A phenylalanine on a helix of the target, a PhnB-like domain-containing protein from Actinomycetes, offers its ring to two loops of a starting nanobody. All structures and outcomes here are computed predictions, and none comes from an experiment.

Target sequence: MSFLVSCTDQDEVDYYWSRLTDGGQESQCGWCKDRYGLSWQIVPERLFELLTDPEPARAVAATKAMRGMRKIVIADLEEAVGQV

Starting nanobody: QVQLQESGGGLVQAGGSLRLSCAASGRTSGVNATGWFRQAPGKEREFVAAILSVRGITKYVDSVKGRFTISRDNSKNTVYLEMNSLKPEDTAVYYCGADEDWLQFFLESPDIDYWGQGTQVTVSS

This is the structural model for those sequences.
């Protein structure tokens, strides 16, 4: 069982990530487990926007960048998409 | 254990419209995305559209953009595919799929955890 959390900005991503991983475990692509073993995915709104970008190369870049992350960092997504 | 039941398929003339339904039951609390794939005779199952359970974010394959609309009614645990301006090329068995990993739909991957039995859509010229 897992829960998807949608965040409005990096501060909110950082807040949930730090709270849920305290006593828990980090994983890939915004996934983490809390101290009770429940799985969470912490995802900024901006990621959804980038993944639905009408330019396919930008969406692919966002996907590749995200798969290389643990906590999702919006600035790093923007950088990857900007290099397209 | 998620069970998916498709309905709404049928025979329609080119240019016509159909609305498919995918009703979900069982342990639906962990389903993060639901979507539609289709399989024409002699072809592999291909992605059509998906909707996330959170925020209602959607994705469509290019060939259906502007003609198909995916939507969700949370009170009924049902996802709909409104298909307009249908073409003979849209003829296929349409399968509802659901997964915890919403990325599978954005990758257009057929590696989906739960499938329905399919509903036939036939578009005559």
């Amino acid at each position: 069982m897992s829960f998807l959390v949608s965040c409005t900005d990096q501060d909110e991503v950082d807040y949930y990530w730090s709270r849920l991983t305290d006593g828990g475990q980090e994983s890939q692509c915004g996934w983490c487990k809390d101290r009770y073993g429940l799985s969470w995915q912490i995802v900024p709104e901006r990621l959804f926007e980038l993944l639905t970008d009408p330019e396919p190369a930008r969406a692919v870049a966002a996907t590749k960048a995200m798969r290389g992350m643990r906590k999702i960092v919006i600035a790093d997504l923007e950088e990857a998409v900007g290099q397209v | 254990q998620v069970q998916l039941q498709e309905s709404g398929g049928g025979l329609v003339q080119a240019g016509g419209s159909l609305r498919l339904s995918c009703a979900a039951s069982g342990r639906t609390s962990g389903v993060n995305a639901t979507g539609w794939f289709r399989q024409a005779p002699g072809k592999e199952r291909e992605f059509v559209a998906a909707i996330l359970s959170v925020r209602g974010i959607t994705k469509y394959v290019d060939s259906v953009k502007g003609r198909f609309t995916i939507s969700r009614d949370n009170s009924k645990n049902t996802v709909y595919l409104e298909m307009n301006s249908l073409k003979p090329e849209d003829t296929a068995v349409y399968y509802c799929g659901a997964d915890e990993d919403w990325l599978q739909f954005f990758l257009e991957s057929p590696d989906i955890d739960y499938w329905g039995q399919g509903t036939q859509v036939t578009v005559s010229s």

Residues are numbered sequentially along each chain, not by an antibody scheme. The ring belongs to target Phe48, met by binder Leu52 and Ile57 in CDR2 and Trp102 in CDR3. Edits are always to the binder, and each candidate is made from and compared with the best design so far.

## Candidate 1

Problem. What follows from Leu52Phe, Leu103Ala and Phe106Asn? Leu52 rests on target Phe48, while in CDR3 Leu103 touches target Met66 and Phe106 touches target Thr52.

Solution. The calculation disfavors the candidate, and the starting design stays. No reliable pose emerges. Shrinking Leu103 and making Phe106 polar probably strips nonpolar cover from the target's helices, though the edits cannot be judged separately.

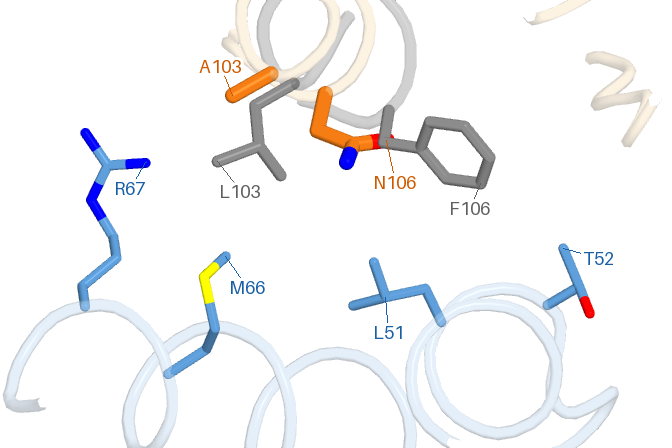
Phe106Asn and Leu103Ala are laid onto the earlier pose near target Thr52 and Met66, with old side chains gray, new ones orange and target residues blue. The close-ups each come from a single predicted structure, whose polar contacts are dashed; the text follows the consensus of the predictions, so the two can differ.

## Candidate 2

Problem. Ser29 in CDR1 grazes target Met1 and Ser2, Leu52 touches target Phe48, and Asp101 in CDR3 has no lasting contact. How do Ser29Phe, Leu52Val and Asp101Trp fare?

Solution. They are favored, and all three are carried forward. Phe29 lies against target Met1 and Phe3, Trp101 against target Cys29 and Trp31, and Val52 still reaches target Phe48. Binder Asn32 now touches target Leu4, and binder Glu100 gains hydrogen bonds to the target's Met1 backbone and Gln41. The new rings plausibly bury more nonpolar surface, but no edit earns the credit alone.

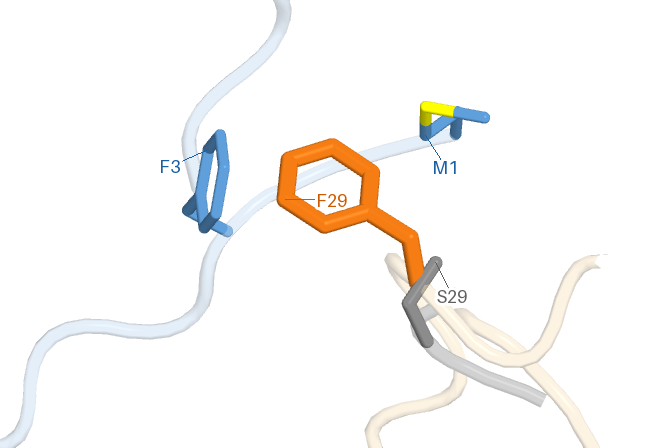
Ser29Phe is shown with target Met1 and Phe3.

## Candidate 3

Problem. What happens with Phe29Met, Ile57Ser and Leu103Tyr? Phe29 covers target Met1 and Phe3, Ile57 meets target Phe48, and Leu103 meets target Met66.

Solution. The set is strongly disfavored and dropped, with no dependable pose. Serine offers an aromatic ring little nonpolar surface, and tyrosine may crowd the space leucine filled.

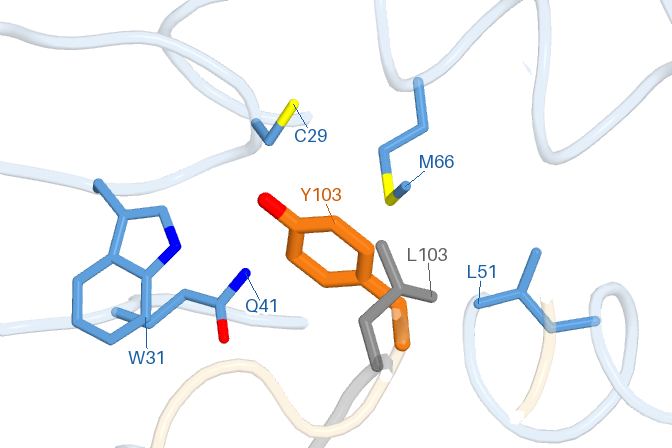
Leu103Tyr is shown among target Trp31, Gln41, Leu51 and Met66.

## Candidate 4

Problem. Phe29 rests on target Met1 and Phe3, and Phe106 now spans target Phe48 and Thr52. What do Phe29Leu and Phe106Lys do?

Solution. The calculation heavily disfavors the pair and cannot place the binder with confidence. Leucine stays nonpolar, so the likelier cost is lysine's charge against a largely nonpolar helix face.

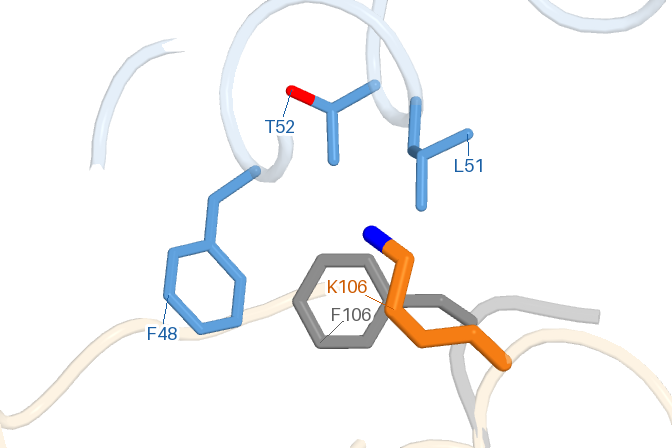
Phe106Lys is laid onto the earlier pose beside target Phe48, Leu51 and Thr52.

## Candidate 5

Problem. Asn32 in CDR1 hydrogen-bonds to target Ser2 and touches target Leu4. Phe29 contacts target Met1 and Phe3, and Phe106 target Phe48 and Thr52. How do Phe29Ile, Asn32Asp and Phe106Ile compare?

Solution. They are disfavored by a wide margin, and the pose is uncertain. Aspartate lacks asparagine's side-chain hydrogen-bond donor, and two rings disappear, so several losses may add up.

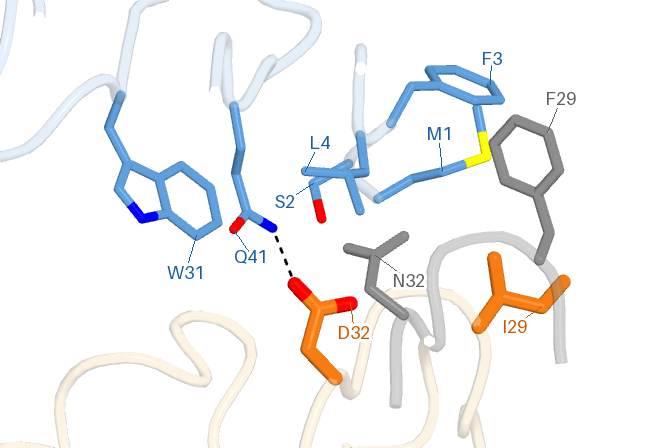
Asn32Asp and Phe29Ile are shown near target Met1, Ser2, Phe3 and Leu4.

## Candidate 6

Problem. What comes of Phe29His, Leu103Val and Phe106Ser? The old residues touch, in turn, target Met1 and Phe3, target Met66, and target Phe48 and Thr52.

Solution. This candidate is also strongly disfavored, without a trustworthy pose. Each replacement is smaller or more polar, which probably weakens packing in both loops.

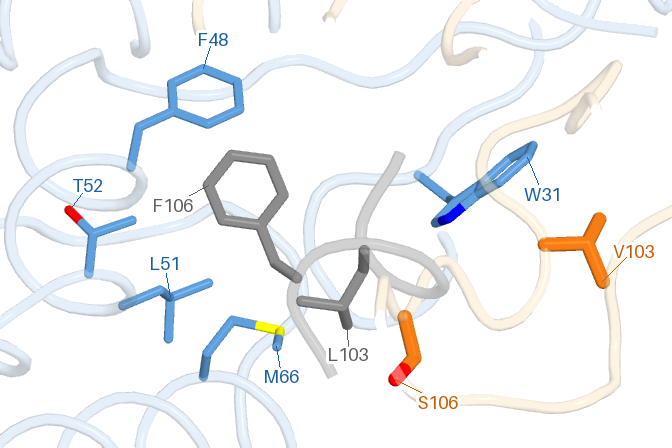
Leu103Val and Phe106Ser are laid onto the earlier pose near target Phe48, Thr52 and Met66.

## Candidate 7

Problem. Gly30 in CDR1 only brushes target Met1 and Ser2, and Ile57 lies against target Phe48. What is the effect of Gly30Tyr with Ile57Asp?

Solution. The pair is sharply disfavored, and no firm pose is found. A carboxylate is a poor partner for a phenyl ring, and tyrosine may not fit where glycine sat.

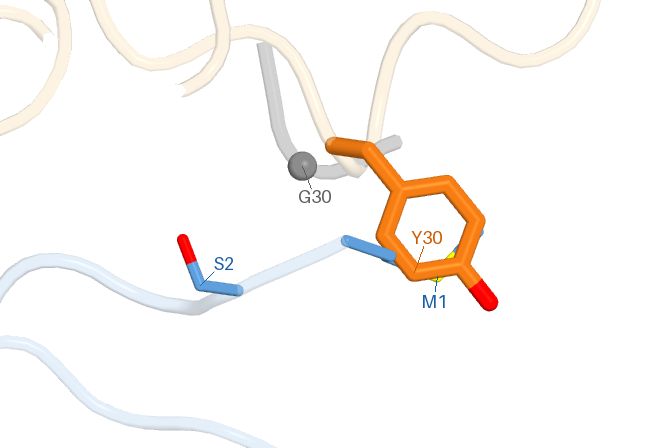
Gly30Tyr is laid onto the earlier pose by target Met1 and Ser2.

## Candidate 8

Problem. Trp102 nestles among target Leu4, Val43, Leu47, Phe48 and Leu51 and hydrogen-bonds to target Gln41. Gly30 skims target Met1 and Ser2. How do Gly30Leu and Trp102Gln fare?

Solution. The calculation strongly disfavors them and settles on no pose. Glutamine can form hydrogen bonds but is unlikely to fill the hollow as an indole does. The Gly30 edit may cost something too.

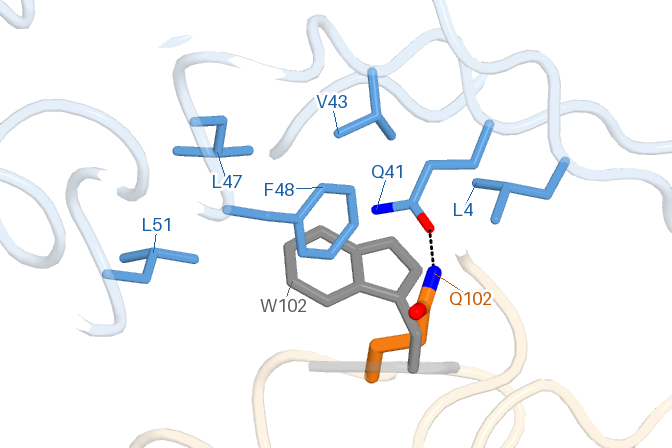
Trp102Gln is shown among target Leu4, Gln41, Val43, Leu47, Phe48 and Leu51.

## Candidate 9

Problem. Glu100 in CDR3 hydrogen-bonds to the target's Met1 backbone, touches target Trp31, and bonds through its own backbone to target Gln41. Phe29 meets target Met1 and Phe3, and Asn32 target Ser2 and Leu4. What follows from Phe29Val, Asn32Gln and Glu100Tyr?

Solution. They are heavily disfavored, leaving the binder's position unresolved. Hydrogen bonds depend on reach and direction, and these edits probably upset both at the target's N-terminus.

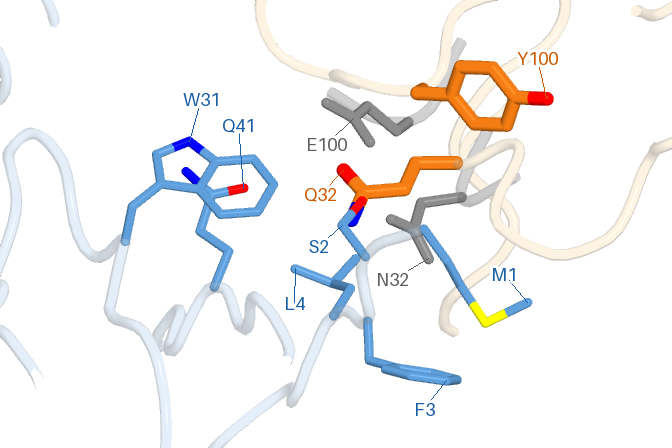
Asn32Gln and Glu100Tyr are shown near target Met1, Ser2, Trp31 and Gln41.

## Candidate 10

Problem. What does Gly30Gln do alone, given that Gly30 hardly reaches target Met1 and Ser2?

Solution. This single edit is strongly disfavored and yields no reliable pose. Such faint contacts do not explain the result. The loop may need glycine's backbone freedom or lack room for a side chain, which also fits the tyrosine and leucine candidates.

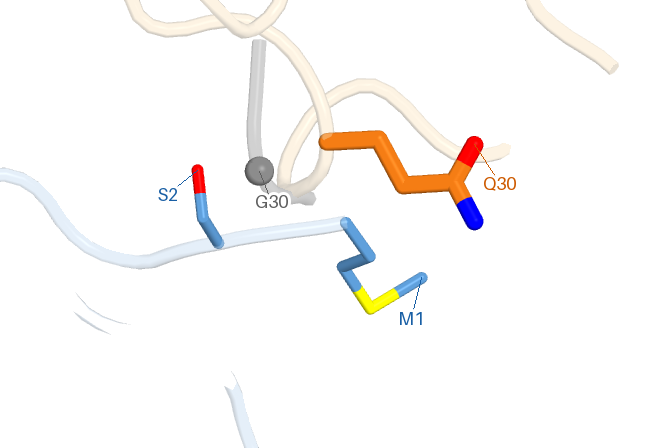
Gly30Gln is laid onto the earlier pose next to target Met1 and Ser2.

## Candidate 11

Problem. Ile57 sits against target Phe48. What does Ile57Pro change?

Solution. The calculation favors proline, which joins the best design so far. Pro57 touches the same target ring, so the contacts do not explain the gain. Proline may stiffen CDR2 while keeping a nonpolar surface that serine and aspartate lack.

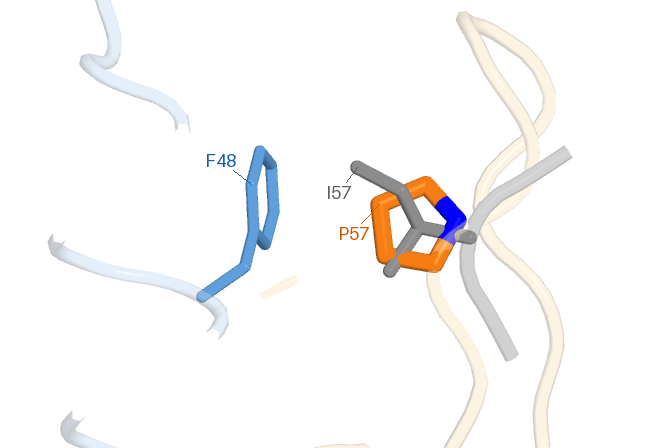
Ile57Pro is shown against target Phe48.

## Candidate 12

Problem. Arg55 in CDR2 touches target Ser6 and forms a salt bridge with target Glu45. Glu100 engages target Met1, Trp31 and Gln41. How do Arg55Trp and Glu100Ile fare?

Solution. Both are dropped, as the pair is strongly disfavored and has no convincing pose. Tryptophan cannot form the salt bridge, and isoleucine's side chain cannot hydrogen-bond, so either loss could matter.

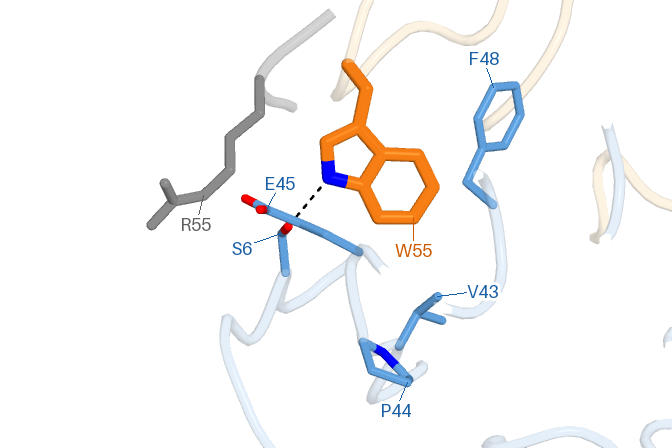
Arg55Trp is shown near target Ser6, Glu45 and Phe48.

## Candidate 13

Problem. Phe29 now touches target Met1, Phe106 covers target Phe48, Leu51 and Thr52, and Leu107 in CDR3 grazes target Thr63 and Arg67. What results from Phe29Tyr, Phe106Leu and Leu107Tyr?

Solution. Modest as they look, the edits are greatly disfavored, and the pose is in doubt. Leucine may cover the helix less fully than phenylalanine, or either tyrosine may be too bulky.

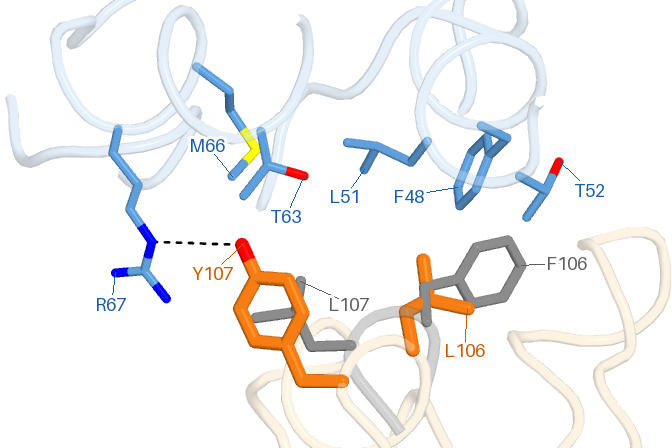
Phe106Leu and Leu107Tyr are shown with target Phe48, Leu51, Thr52, Thr63 and Arg67.

## Candidate 14

Problem. Arg55 pairs with target Glu45 and touches target Ser6, while Pro57 rests on target Phe48. What do Arg55Ile and Pro57Val do?

Solution. The calculation strongly disfavors them. Ile55 and Val57 both touch target Phe48, but the salt bridge is gone. Binder Val54 also leaves target Leu4, and binder Lys59 leaves target Thr52. Extra nonpolar contact apparently cannot make up for losing the charge pair and proline together.

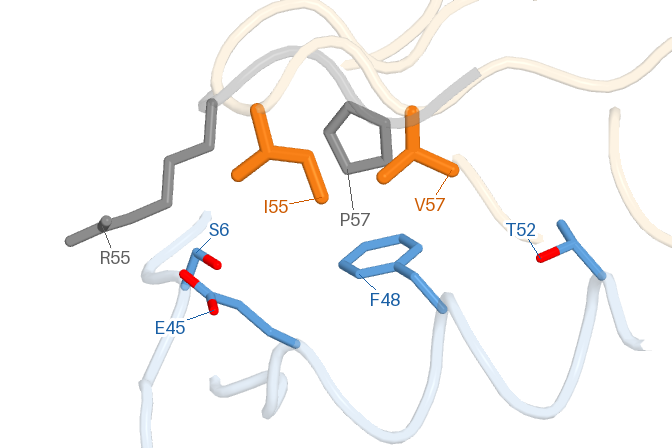
Arg55Ile and Pro57Val are shown near target Ser6, Glu45, Phe48 and Thr52.

## Candidate 15

Problem. How do Phe29Leu, Asn32His and Phe106Ile compare? Phe29 touches target Met1, Asn32 target Ser2 and Leu4, and Phe106 target Phe48, Leu51 and Thr52.

Solution. They are disfavored and left behind, though a pose survives. Leu29 still meets target Met1, and His32 bonds to the target's Ser2 backbone and touches target Phe3 and Leu4. Ile106 keeps only target Leu51, while binder Arg55 and Lys59 lose their packing on target Ser6 and Thr52. Thinner coverage of the helix is a plausible cause.

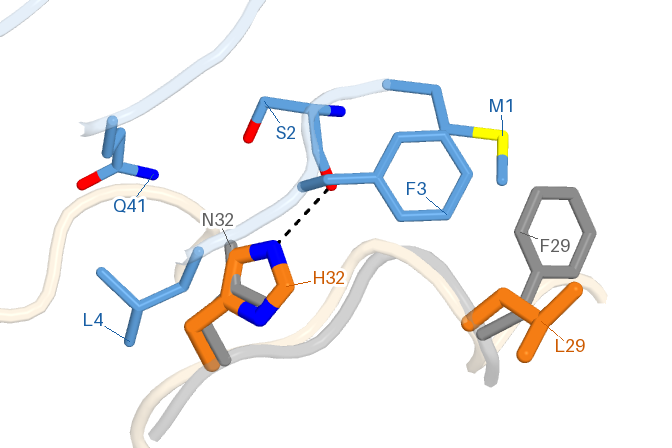
Asn32His and Phe29Leu are shown with target Met1, Ser2, Phe3 and Leu4.

## Candidate 16

Problem. Phe29 meets target Met1, Pro57 target Phe48, and Phe106 target Phe48, Leu51 and Thr52. What comes of Phe29Ala, Pro57Gly and Phe106Met?

Solution. The set is disfavored by a large margin, with no credible pose. Alanine and glycine remove packing surface, while glycine and methionine add flexibility, and either effect could be responsible.

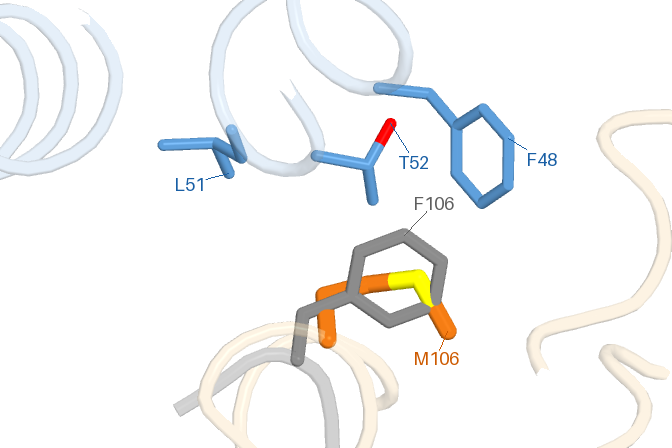
Phe106Met is shown beside target Phe48, Leu51 and Thr52.

## Candidate 17

Problem. Neither Gly56 in CDR2 nor Gln104 in CDR3 touches the target consistently. What is the effect of Gly56Asp and Gln104Lys?

Solution. The calculation favors the pair, and both edits are kept. Neither new residue makes a lasting target contact, so the interface offers no direct explanation. Loop shape or longer-range electrostatics may contribute.

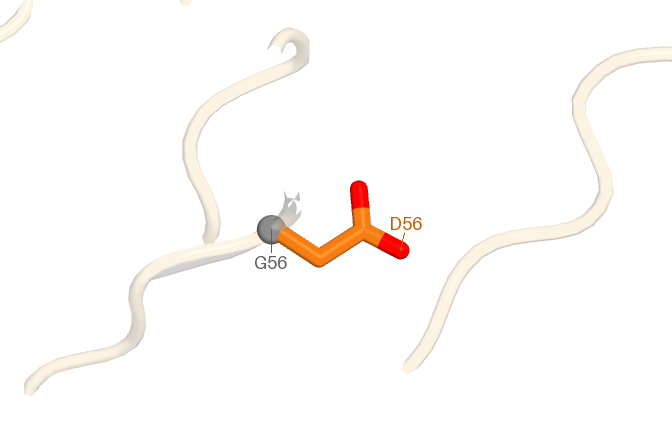
Gly56Asp is shown with no target residue close enough to be drawn.

## Candidate 18

Problem. Val54 in CDR2 touches target Leu4 and Ser6. Glu100 hydrogen-bonds to target Gln41 and the target's backbone at Met1 and Ser2, and lies against target Met1 and Trp31. How do Val54Leu and Glu100Ser fare?

Solution. They are strongly disfavored and discarded. Leu54 keeps valine's partners, but Ser100 retains only its backbone bond to target Gln41. Binder Leu103 gains target Cys29, while binder Asn32, Lys59 and Phe106 lose target Leu4, Thr52 and Phe48, respectively. Serine is probably too short to hold the N-terminus, although leucine may also shift the fit.

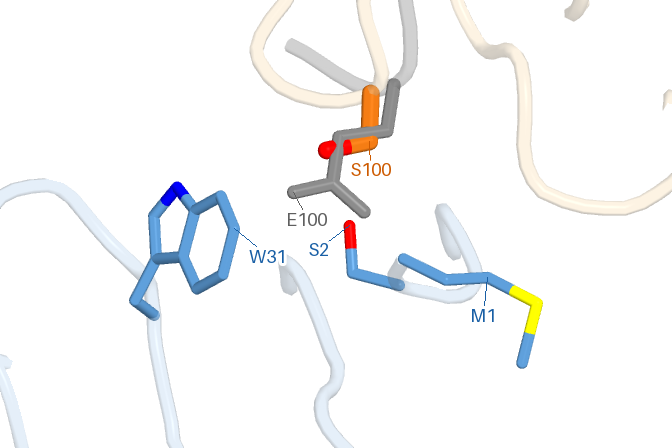
Glu100Ser is shown with target Met1, Ser2 and Trp31.

## The resulting design

Candidate 17 is the best overall, carrying Ser29Phe, Leu52Val, Gly56Asp, Ile57Pro, Asp101Trp and Gln104Lys. The calculation favors it greatly over the start and models its interface with confidence.

Final sequence: QVQLQESGGGLVQAGGSLRLSCAASGRTFGVNATGWFRQAPGKEREFVAAIVSVRDPTKYVDSVKGRFTISRDNSKNTVYLEMNSLKPEDTAVYYCGADEWWLKFFLESPDIDYWGQGTQVTVSS

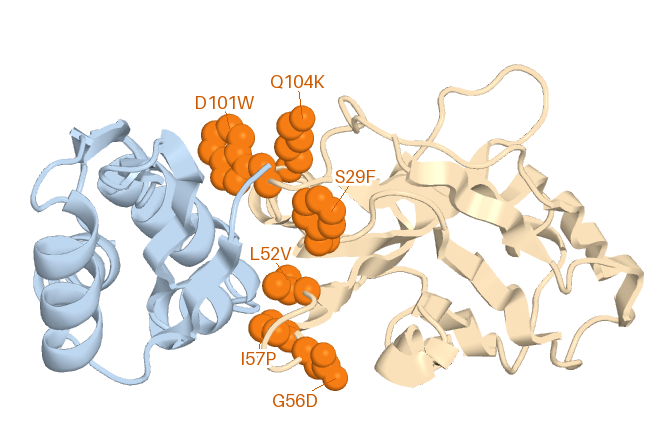
The final complex is shown with the target pale blue, the binder pale orange and the side chains that differ from the start as orange spheres.

## What this target wants

The predictions favor nonpolar cover around target Phe48. Binder Trp102 fills the neighboring hollow, compact Val52 and Pro57 meet the ring, and Phe106 spans target Phe48, Leu51 and Thr52. Binder Leu103 and Leu107 extend the cover to target Met66 and Thr63, and binder Val54 to target Leu4. Binder Phe29 and Trp101 set rings against target Met1 and Trp31.

Around this core, the predictions favor polar side chains with suitable reach: binder Asn32 and Glu100 for the target's N-terminus, and binder Arg55 for target Glu45. Binder Asp56 and Lys104 are favored together, without steady contact.

They argue against replacing binder Gly30, putting small or polar residues at binder positions 57, 102 and 106, and giving up the salt bridge or Glu100's hydrogen bonds. Only Gly30Gln and Ile57Pro are tested alone, so the other preferences are inferred from combined edits and modelled contacts.